Fitting a nanobody to an ASCH domain protein from Segatella

The surface this nanobody comes to cover is made of a stretch of helix, the loops near it and parts of a few strands, with a mixture of oily and charged side chains. It belongs to an ASCH domain-containing protein from Segatella, and the sequence used here may be just one domain of that protein.

The target sequence is: MITVEDIQIKVYQLLKEKLKAVKLTGSVGYTRHDFTKEDVIILSKGSEGSSDLCAGSIVVNIHVPDIKRKKKDGSILYDINFPRLMEIRTATIEALNSYYNAEEGYNWVISHLDPATKEQDKDEHFFPVYLEIYIRHNK

The starting nanobody, 112 residues long, is: EVQLVESGGGLVQAGGSLRLSCVASGIITDSNALAWYRQPPGNERDWVATIWLKESYYADSVKGRFTVSRDNAKNTLYLQMNSLEPEDTATYYCWDFLRKIWGQGTLVTVSS

Predicted complex (target, then binder):
């Protein structure tokens, strides 16, 4: 029986391959070690089904450091790097668009996209990309 | 082919206001990420603001002074610029992230 963790591995594999061309300064993975780098992080929210069709979700967070700018008065600005966020987002959506696996009995869709969010205690913004996971159990 | 055309630029005193428009020749929806960029004389083109879905994003240098908005029925993107400073002097461009097209630009000059 396929699990959300099995599906998460597939998401990782697709992103690792398809995001090579965008040349992240960090990595595709599950955890972050250097918050000054660009990372694409995969989080599983689990499955809570009680029927023949299970629903679960995976969130892919695209993290991009802010642009540091020094003003003439010596003060520092941290601007959202919106162009870079959108570049990585576009490649991520292309990599994950509407996947279906008939043999293993699962699919996912991108359920929604939220706006970029400032990380509270870091000089970065991130984009979340939400996947809704559907698993067919026995029938 | 979709084109973007900016207008509303001009000469304004420091502390003044201007409203820029960018009219698209094709349909825009909330799903189009539309942006304003600016290119100060002799410098690179810098991102200013983006409107996407129902959210607006701003470079810190313009936050609180500039407001991006759109009217999808008119296929138009706007930039309301208040409390203008001489460092806001630039050619302002609109950009469509989906179509990867630029407008021709409109010049804004802010005098002391």
């Amino acid at each position: 029986m396929i699990t959300v963790e099995d599906i998460q591995i597939k998401v990782y594999q697709l992103l690792k391959e398809k995001l090579k061309a965008v040349k992240l300064t960090g990595s595709v993975g599950y955890t972050r070690h250097d918050f000054t780098k660009e990372d694409v992080i995969i989080l599983s929210k689990g499955s809570e089904g009680s029927s023949d069709l299970c629903a679960g979700s995976i969130v892919v967070n695209i993290h991009v450091p802010d642009i540091k700018r020094k003003k003439k008065d010596g003060s520092i600005l941290y601007d959202i790097n919106f162009p870079r966020l959108m570049e990585i987002r576009t490649a991520t959506i292309e990599a994950l668009n509407s996947y279906y696996n008939a043999e293993e009995g699962y699919n996912w869709v991108i359920s929604h996209l939220d706006p970029a969010t400032k990380e509270q205690d870091k000089d970065e913004h991130f984009f979340p990309v939400y996947l809704e996971i559907y698993i067919r159990h026995n029938k | 082919e979709v084109q973007l055309v900016e207008s509303g630029g001009g000469l304004v005193q420091a502390g003044g206001s201007l409203r820029l428009s960018c009219v698209a020749s094709g349909i825009i929806t909330d799903s189009n990420a539309l942006a304003w960029y600016r290119q100060p004389p002799g410098n690179e083109r810098d991102w200013v603001a983006t409107i996407w879905l129902k959210e607006s994003y701003y470079a810190d240098s313009v936050k609180g002074r500039f407001t991006v908005s759109r009217d999808n029925a008119k296929n138009t993107l706007y930039l309301q610029m208040n409390s203008l400073e001489p460092e806001d002097t630039a050619t302002y461009y609109c950009w469509d992230f989906l179509r990867k097209i630029w407008g021709q630009g409109t010049l804004v000059t802010v005098s002391s």

Every structure and every verdict on binding below is a computed estimate of the interface, and none has been checked at the bench. Residues are numbered straight along each chain, with no antibody numbering scheme. In each round a script makes one swap in the best design so far, and the variant is compared with that design. At the outset, the nanobody has no reliably modelled position on the target.

Round one is T50R, which puts a long, positively charged arginine in place of a small threonine in CDR2, the nanobody's second binding loop. With the starting pose so uncertain, Thr50 has no known partners. The swap is predicted to be deleterious. The variant's placement is also uncertain, so there are no contacts to explain the result, and the starting design stays.

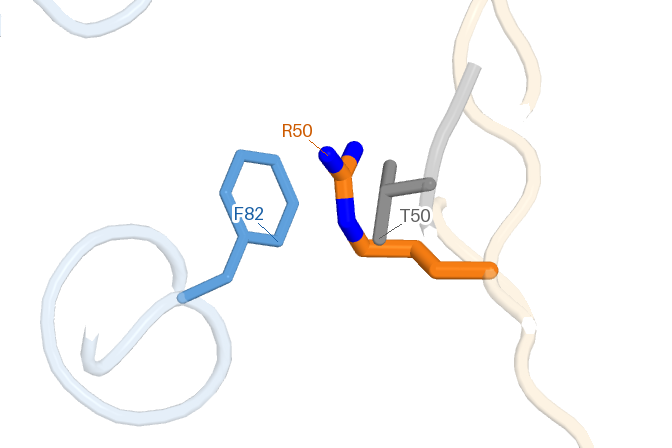
T50R near the target's Phe82, with the old side chain in gray, the new one in orange and target residues in blue. In every panel, a dashed line is a polar contact in that particular model; the discussion ignores those that don't recur across predictions.

Round two, Y57D, trades a CDR2 tyrosine for a short, negatively charged aspartate. What Tyr57 touches at this stage is likewise unknown. The modelled interface deteriorates, and the swap is dropped. Asp57 brings no dependable pose, so we cannot tell whether the missing ring or the added charge is responsible.

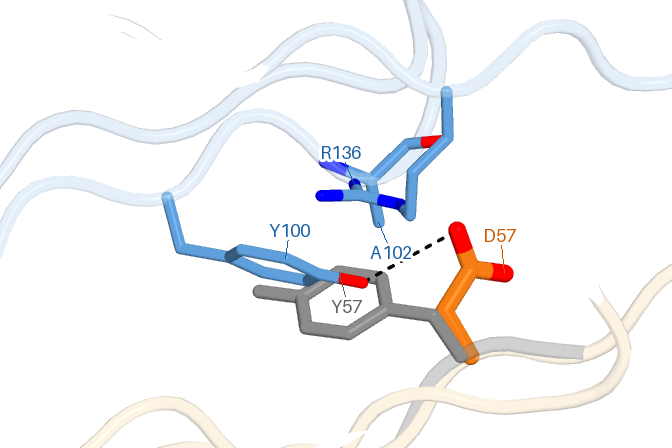
Y57D with the target's Tyr100, Ala102 and Arg136, the old binder laid onto the new pose.

In round three, T50W gives the nanobody's Thr50, still without known partners, the large ring system of tryptophan. This is predicted to be deleterious, and the pose remains unsettled. Arginine and tryptophan differ in chemistry but are both much bigger than threonine, so the position may be short of room, though no reliable structure shows it. Thr50 stays.

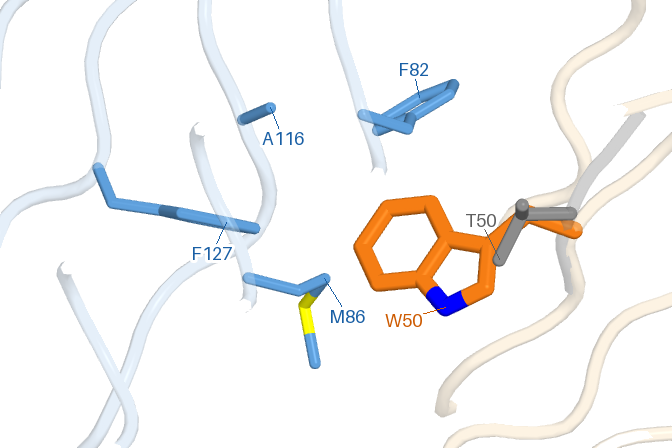
T50W with the target's Phe82, Met86, Ala116 and Phe127.

Round four brings E55V, replacing a negatively charged CDR2 glutamate with a compact, oily valine. Glu55 has no contacts that can be trusted. Here the modelled interface improves, and the variant becomes the best design so far. The nanobody now has a credible pose, in which Val55 rests against Pro115 in a target loop. A proline ring offers a small hydrocarbon surface, which probably suits valine better than a charged group that prefers water. The target's neighbouring Asp114 may also have been unwelcoming to a glutamate.

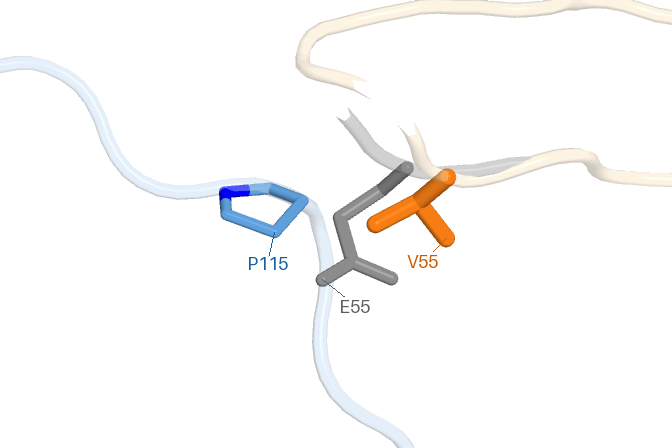
E55V beside the target's Pro115.

Round five moves to CDR3 with F97L. In the design carrying Val55, the nanobody's Phe97 lies against Phe82, Pro83 and Met86, a hydrophobic cluster on the target's helix. The swap is predicted to be strongly deleterious and is discarded. With Leu97, the nanobody can no longer be placed with confidence. Leucine is oily too, so what is missing is probably the reach and broad, flat face of the aromatic ring.

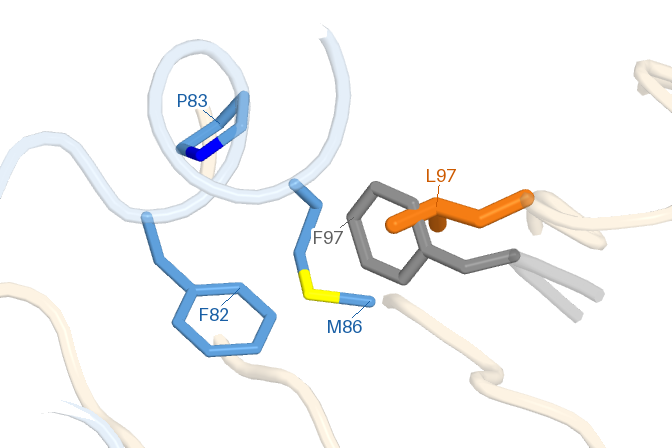
F97L with the target's Phe82, Pro83 and Met86.

Round six tries F97I, offering isoleucine in place of the ring that covers the target's Phe82, Pro83 and Met86. The modelled interface deteriorates sharply, and once more the pose becomes unreliable. Isoleucine branches closer to the backbone than leucine does, yet it fares similarly, which suggests that rearranging a smaller hydrocarbon side chain cannot make up for the ring. Phe97 is retained.

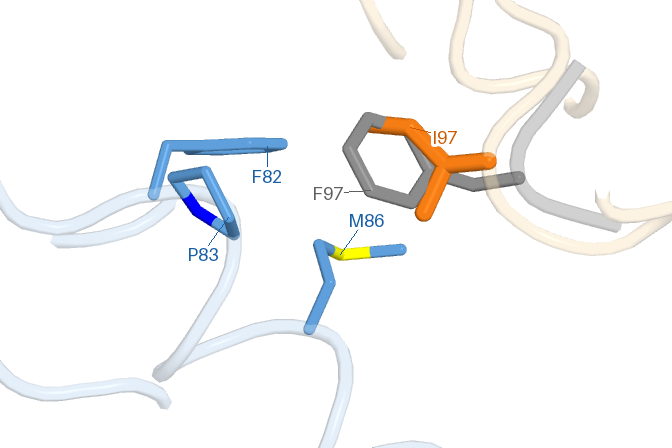
F97I with the target's Phe82, Pro83 and Met86.

Round seven is A59V, a modest enlargement at the far end of CDR2, where Ala59 only grazes the target's Asp79. It is predicted to be beneficial, so Val59 joins Val55 in the best design so far. The valine makes the same glancing contact with Asp79, which leaves the gain unexplained. It might steady this part of the nanobody, but that is a guess.

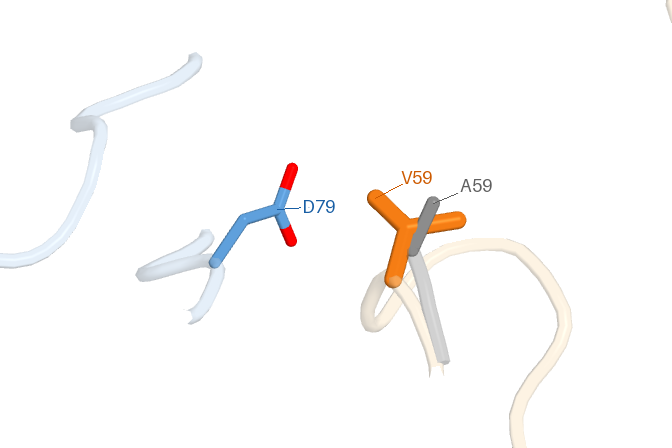
A59V beside the target's Asp79.

In round eight, W52Y exchanges one aromatic residue for another in CDR2. The nanobody's Trp52 leans on Arg89 in the target's helix and Phe127 in a strand. The modelled interface improves greatly, and Tyr52 is carried forward with the two valines. The tyrosine keeps those partners, adds packing against Pro115 and forms a hydrogen bond to Arg89. The likely reason is a closer match to a site that is partly oily and partly polar: the slimmer ring fits among the target's side chains, and its hydroxyl can accept a hydrogen bond from arginine, which tryptophan's ring nitrogen cannot.

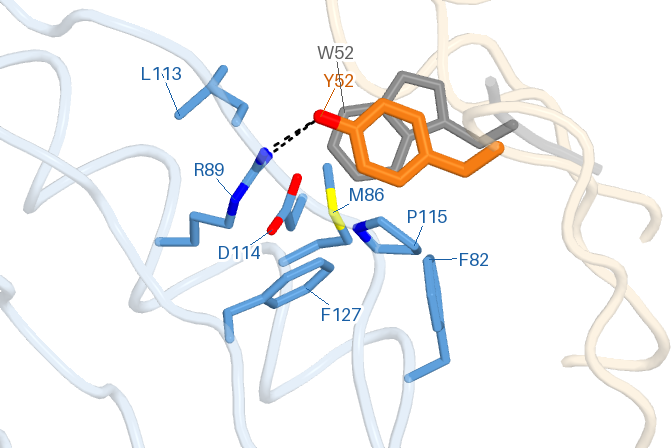
W52Y with target residues including Arg89, Pro115 and Phe127.

Round nine, Y52K, puts lysine in place of that tyrosine, with its hydrogen bond to the target's Arg89 and its packing on Arg89, Pro115 and Phe127. The effect is predicted to be severely deleterious, so Tyr52 stays. The lysine variant has no trustworthy pose. A flexible chain probably cannot fill the space the way either aromatic residue does, and it would bring a positive charge close to the positive Arg89.

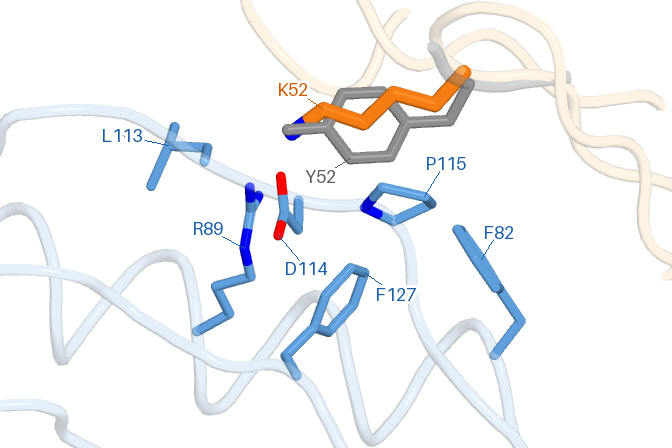
Y52K with target residues including Arg89, Pro115 and Phe127, the variant laid onto the earlier design's pose.

Round ten returns to CDR3 with F97P. The nanobody's Phe97 is still seated on the target's Phe82, Pro83 and Met86. With proline there, the modelled interface deteriorates badly, and the swap is set aside. Pro97 makes no consistent contact with the target. Its small ring folds back onto its own backbone, so it probably cannot reach the helix, and it may distort the loop as well. None of the three nonaromatic replacements does the job of phenylalanine.

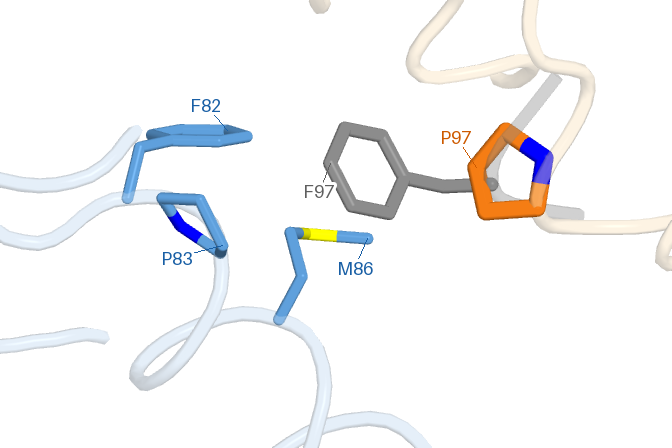
F97P with the target's Phe82, Pro83 and Met86.

Round eleven is Y57L, at a position whose surroundings can now be described. The nanobody's Tyr57 nestles against the target's Ile80, Phe82 and Ala116, and makes a hydrogen bond to the backbone of Ala116. Leucine is predicted to be highly deleterious and is not kept. The variant loses its well-defined pose. Tyrosine seems to tie the start of the target's helix to the loop carrying Ala116, and leucine has neither the ring nor the hydroxyl for that job.

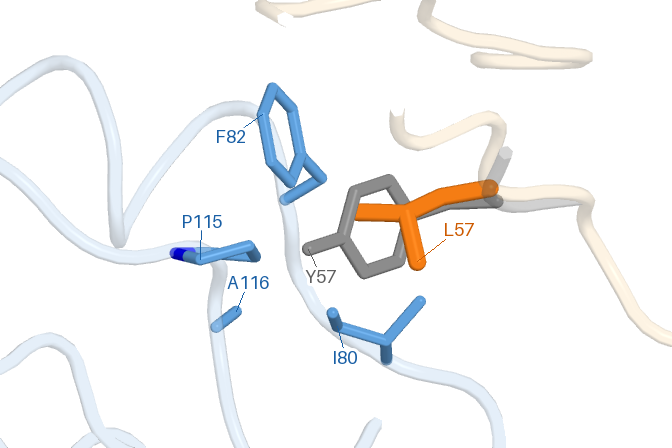
Y57L with the target's Ile80, Phe82, Pro115 and Ala116.

In round twelve, Y57Q offers a polar amide in place of the tyrosine that packs against the target's Ile80, Phe82 and Ala116 and bonds to the Ala116 backbone. The modelled interface deteriorates by a wide margin, and no reliable pose emerges. Glutamine can form hydrogen bonds, but that ability alone appears insufficient without a ring to cover the oily neighbours and hold the polar group in place. The best design so far keeps Tyr57.

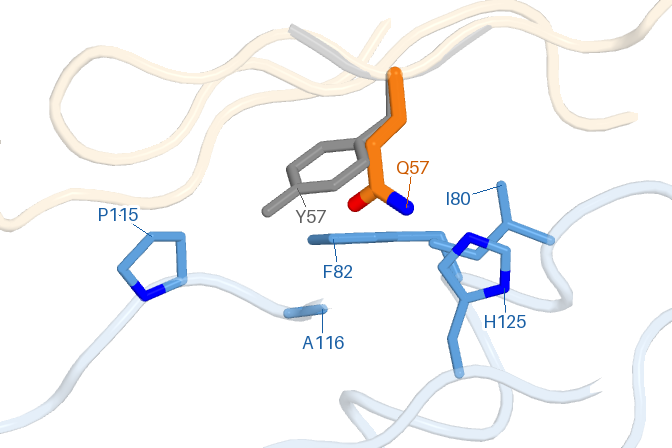
Y57Q with target residues including Ile80, Phe82 and Ala116, the variant laid onto the earlier design's pose.

Round thirteen, L53W, enlarges a CDR2 leucine that sits against Asp114 and Pro115 in the target's loop. This swap is predicted to be strongly deleterious, and Leu53 stays. Trp53 gives up the leucine's contacts and merely brushes the target's Leu113, while the nanobody's Tyr52 loses its packing on Pro115. The tryptophan is probably too bulky to lie where leucine does, and the misfit appears to spread to the residue next door.

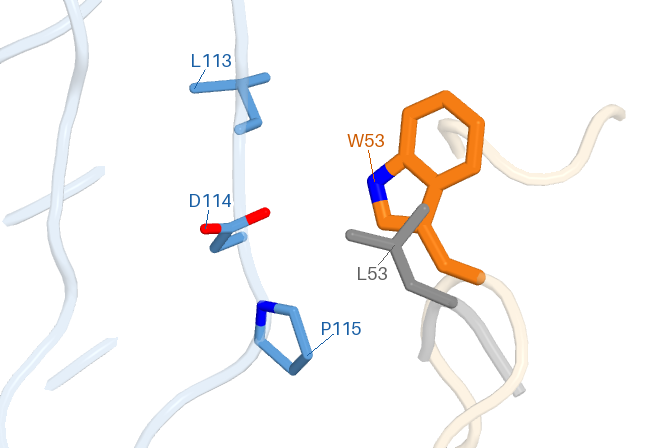
L53W with the target's Leu113, Asp114 and Pro115.

Round fourteen is Y57V, which sets a short, branched side chain where Tyr57 meets the target's Ile80, Phe82 and Ala116, backbone hydrogen bond included. The modelled interface deteriorates, though less than with leucine or glutamine, and the swap is dropped. Val57 still touches Ile80 and Phe82 but loses Ala116. Meanwhile the nanobody's Tyr52 picks up packing on Phe82 and takes over the hydrogen bond to the Ala116 backbone, giving up both its bond to Arg89 and its packing there. Valine may be small enough to let Tyr52 move into the gap, which would soften the loss, but one tyrosine apparently cannot serve both sites.

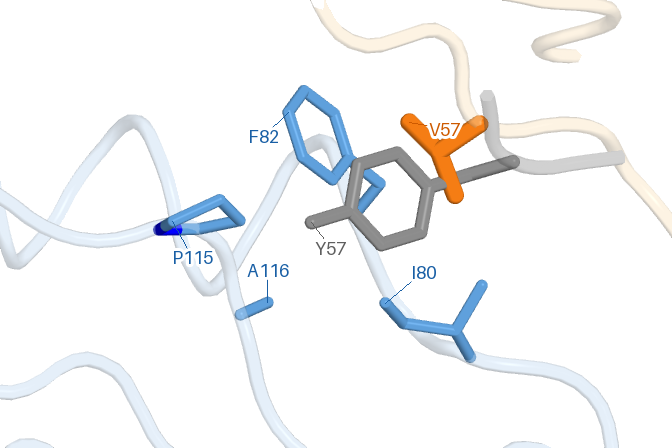
Y57V with the target's Ile80, Phe82, Pro115 and Ala116.

Round fifteen tries V55F, growing the CDR2 valine that rests on the target's Pro115 into an aromatic ring. The change is predicted to be deleterious, so Val55 remains. Phe55 also packs against Pro115 and gains no new partner, so the contacts do not settle why it fares worse. Since valine comes out ahead of both glutamate and phenylalanine, the spot seems to prefer a side chain that is nonpolar and also small.

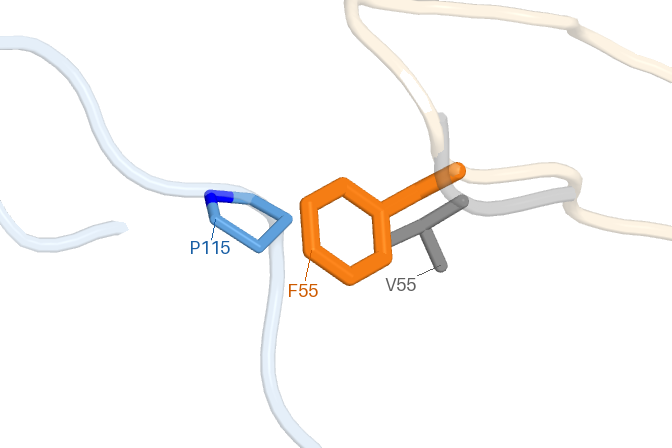
V55F beside the target's Pro115.

The best design overall is the one from round eight, carrying E55V, A59V and W52Y. Its predicted interface is far better than that of the start, and it is modelled with confidence.

Its sequence is: EVQLVESGGGLVQAGGSLRLSCVASGIITDSNALAWYRQPPGNERDWVATIYLKVSYYVDSVKGRFTVSRDNAKNTLYLQMNSLEPEDTATYYCWDFLRKIWGQGTLVTVSS

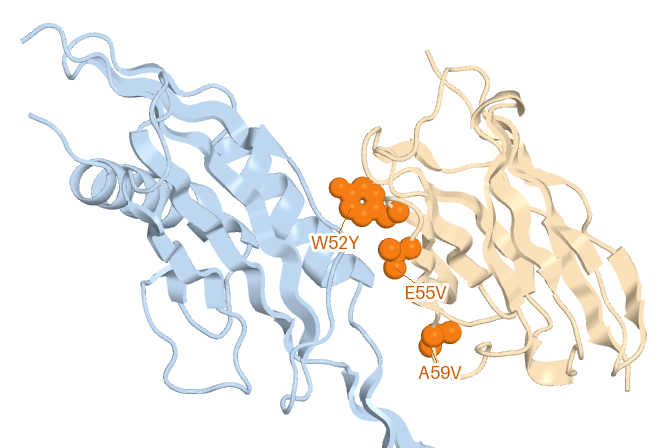
The whole final complex, with the target in pale blue, the binder in pale orange and the side chains that differ from the start as orange spheres.

For this target, the predictions favor three aromatic side chains on the nanobody, each with its own job. Phenylalanine at position 97 covers the target's Phe82, Pro83 and Met86. Tyrosine at 57 bridges Ile80, Phe82 and Ala116 and bonds to the Ala116 backbone. Tyrosine at 52 packs against Arg89, Pro115 and Phe127 and bonds to Arg89. Around the target's Pro115, they favor oily side chains of modest size, leucine at 53 and valine at 55. Threonine at 50, which touches Phe82 in the final model, is preferred to the larger residues tried, and valine at 59 is preferred to alanine for reasons the contacts do not reveal.

Other modelled contacts are never put to the test. The nanobody's Ala33 touches the target's Met86, its framework Trp47 lies on Ile80, Phe82 and Pro83, and its Glu87 forms a salt bridge with Lys72. Its Asp60 packs against Leu77 and makes a backbone hydrogen bond to Asp79, although that leaves two negative charges close together.

What the predictions argue against is losing the ring at 52, 57 or 97, placing a charge at 50, 52, 55 or 57, and adding bulk at 50, 53 or 55. They favor a binder that lays flat rings on the target's hydrophobic patches, supplies hydroxyls for Arg89 and the Ala116 backbone, and keeps the side chains around those rings compact.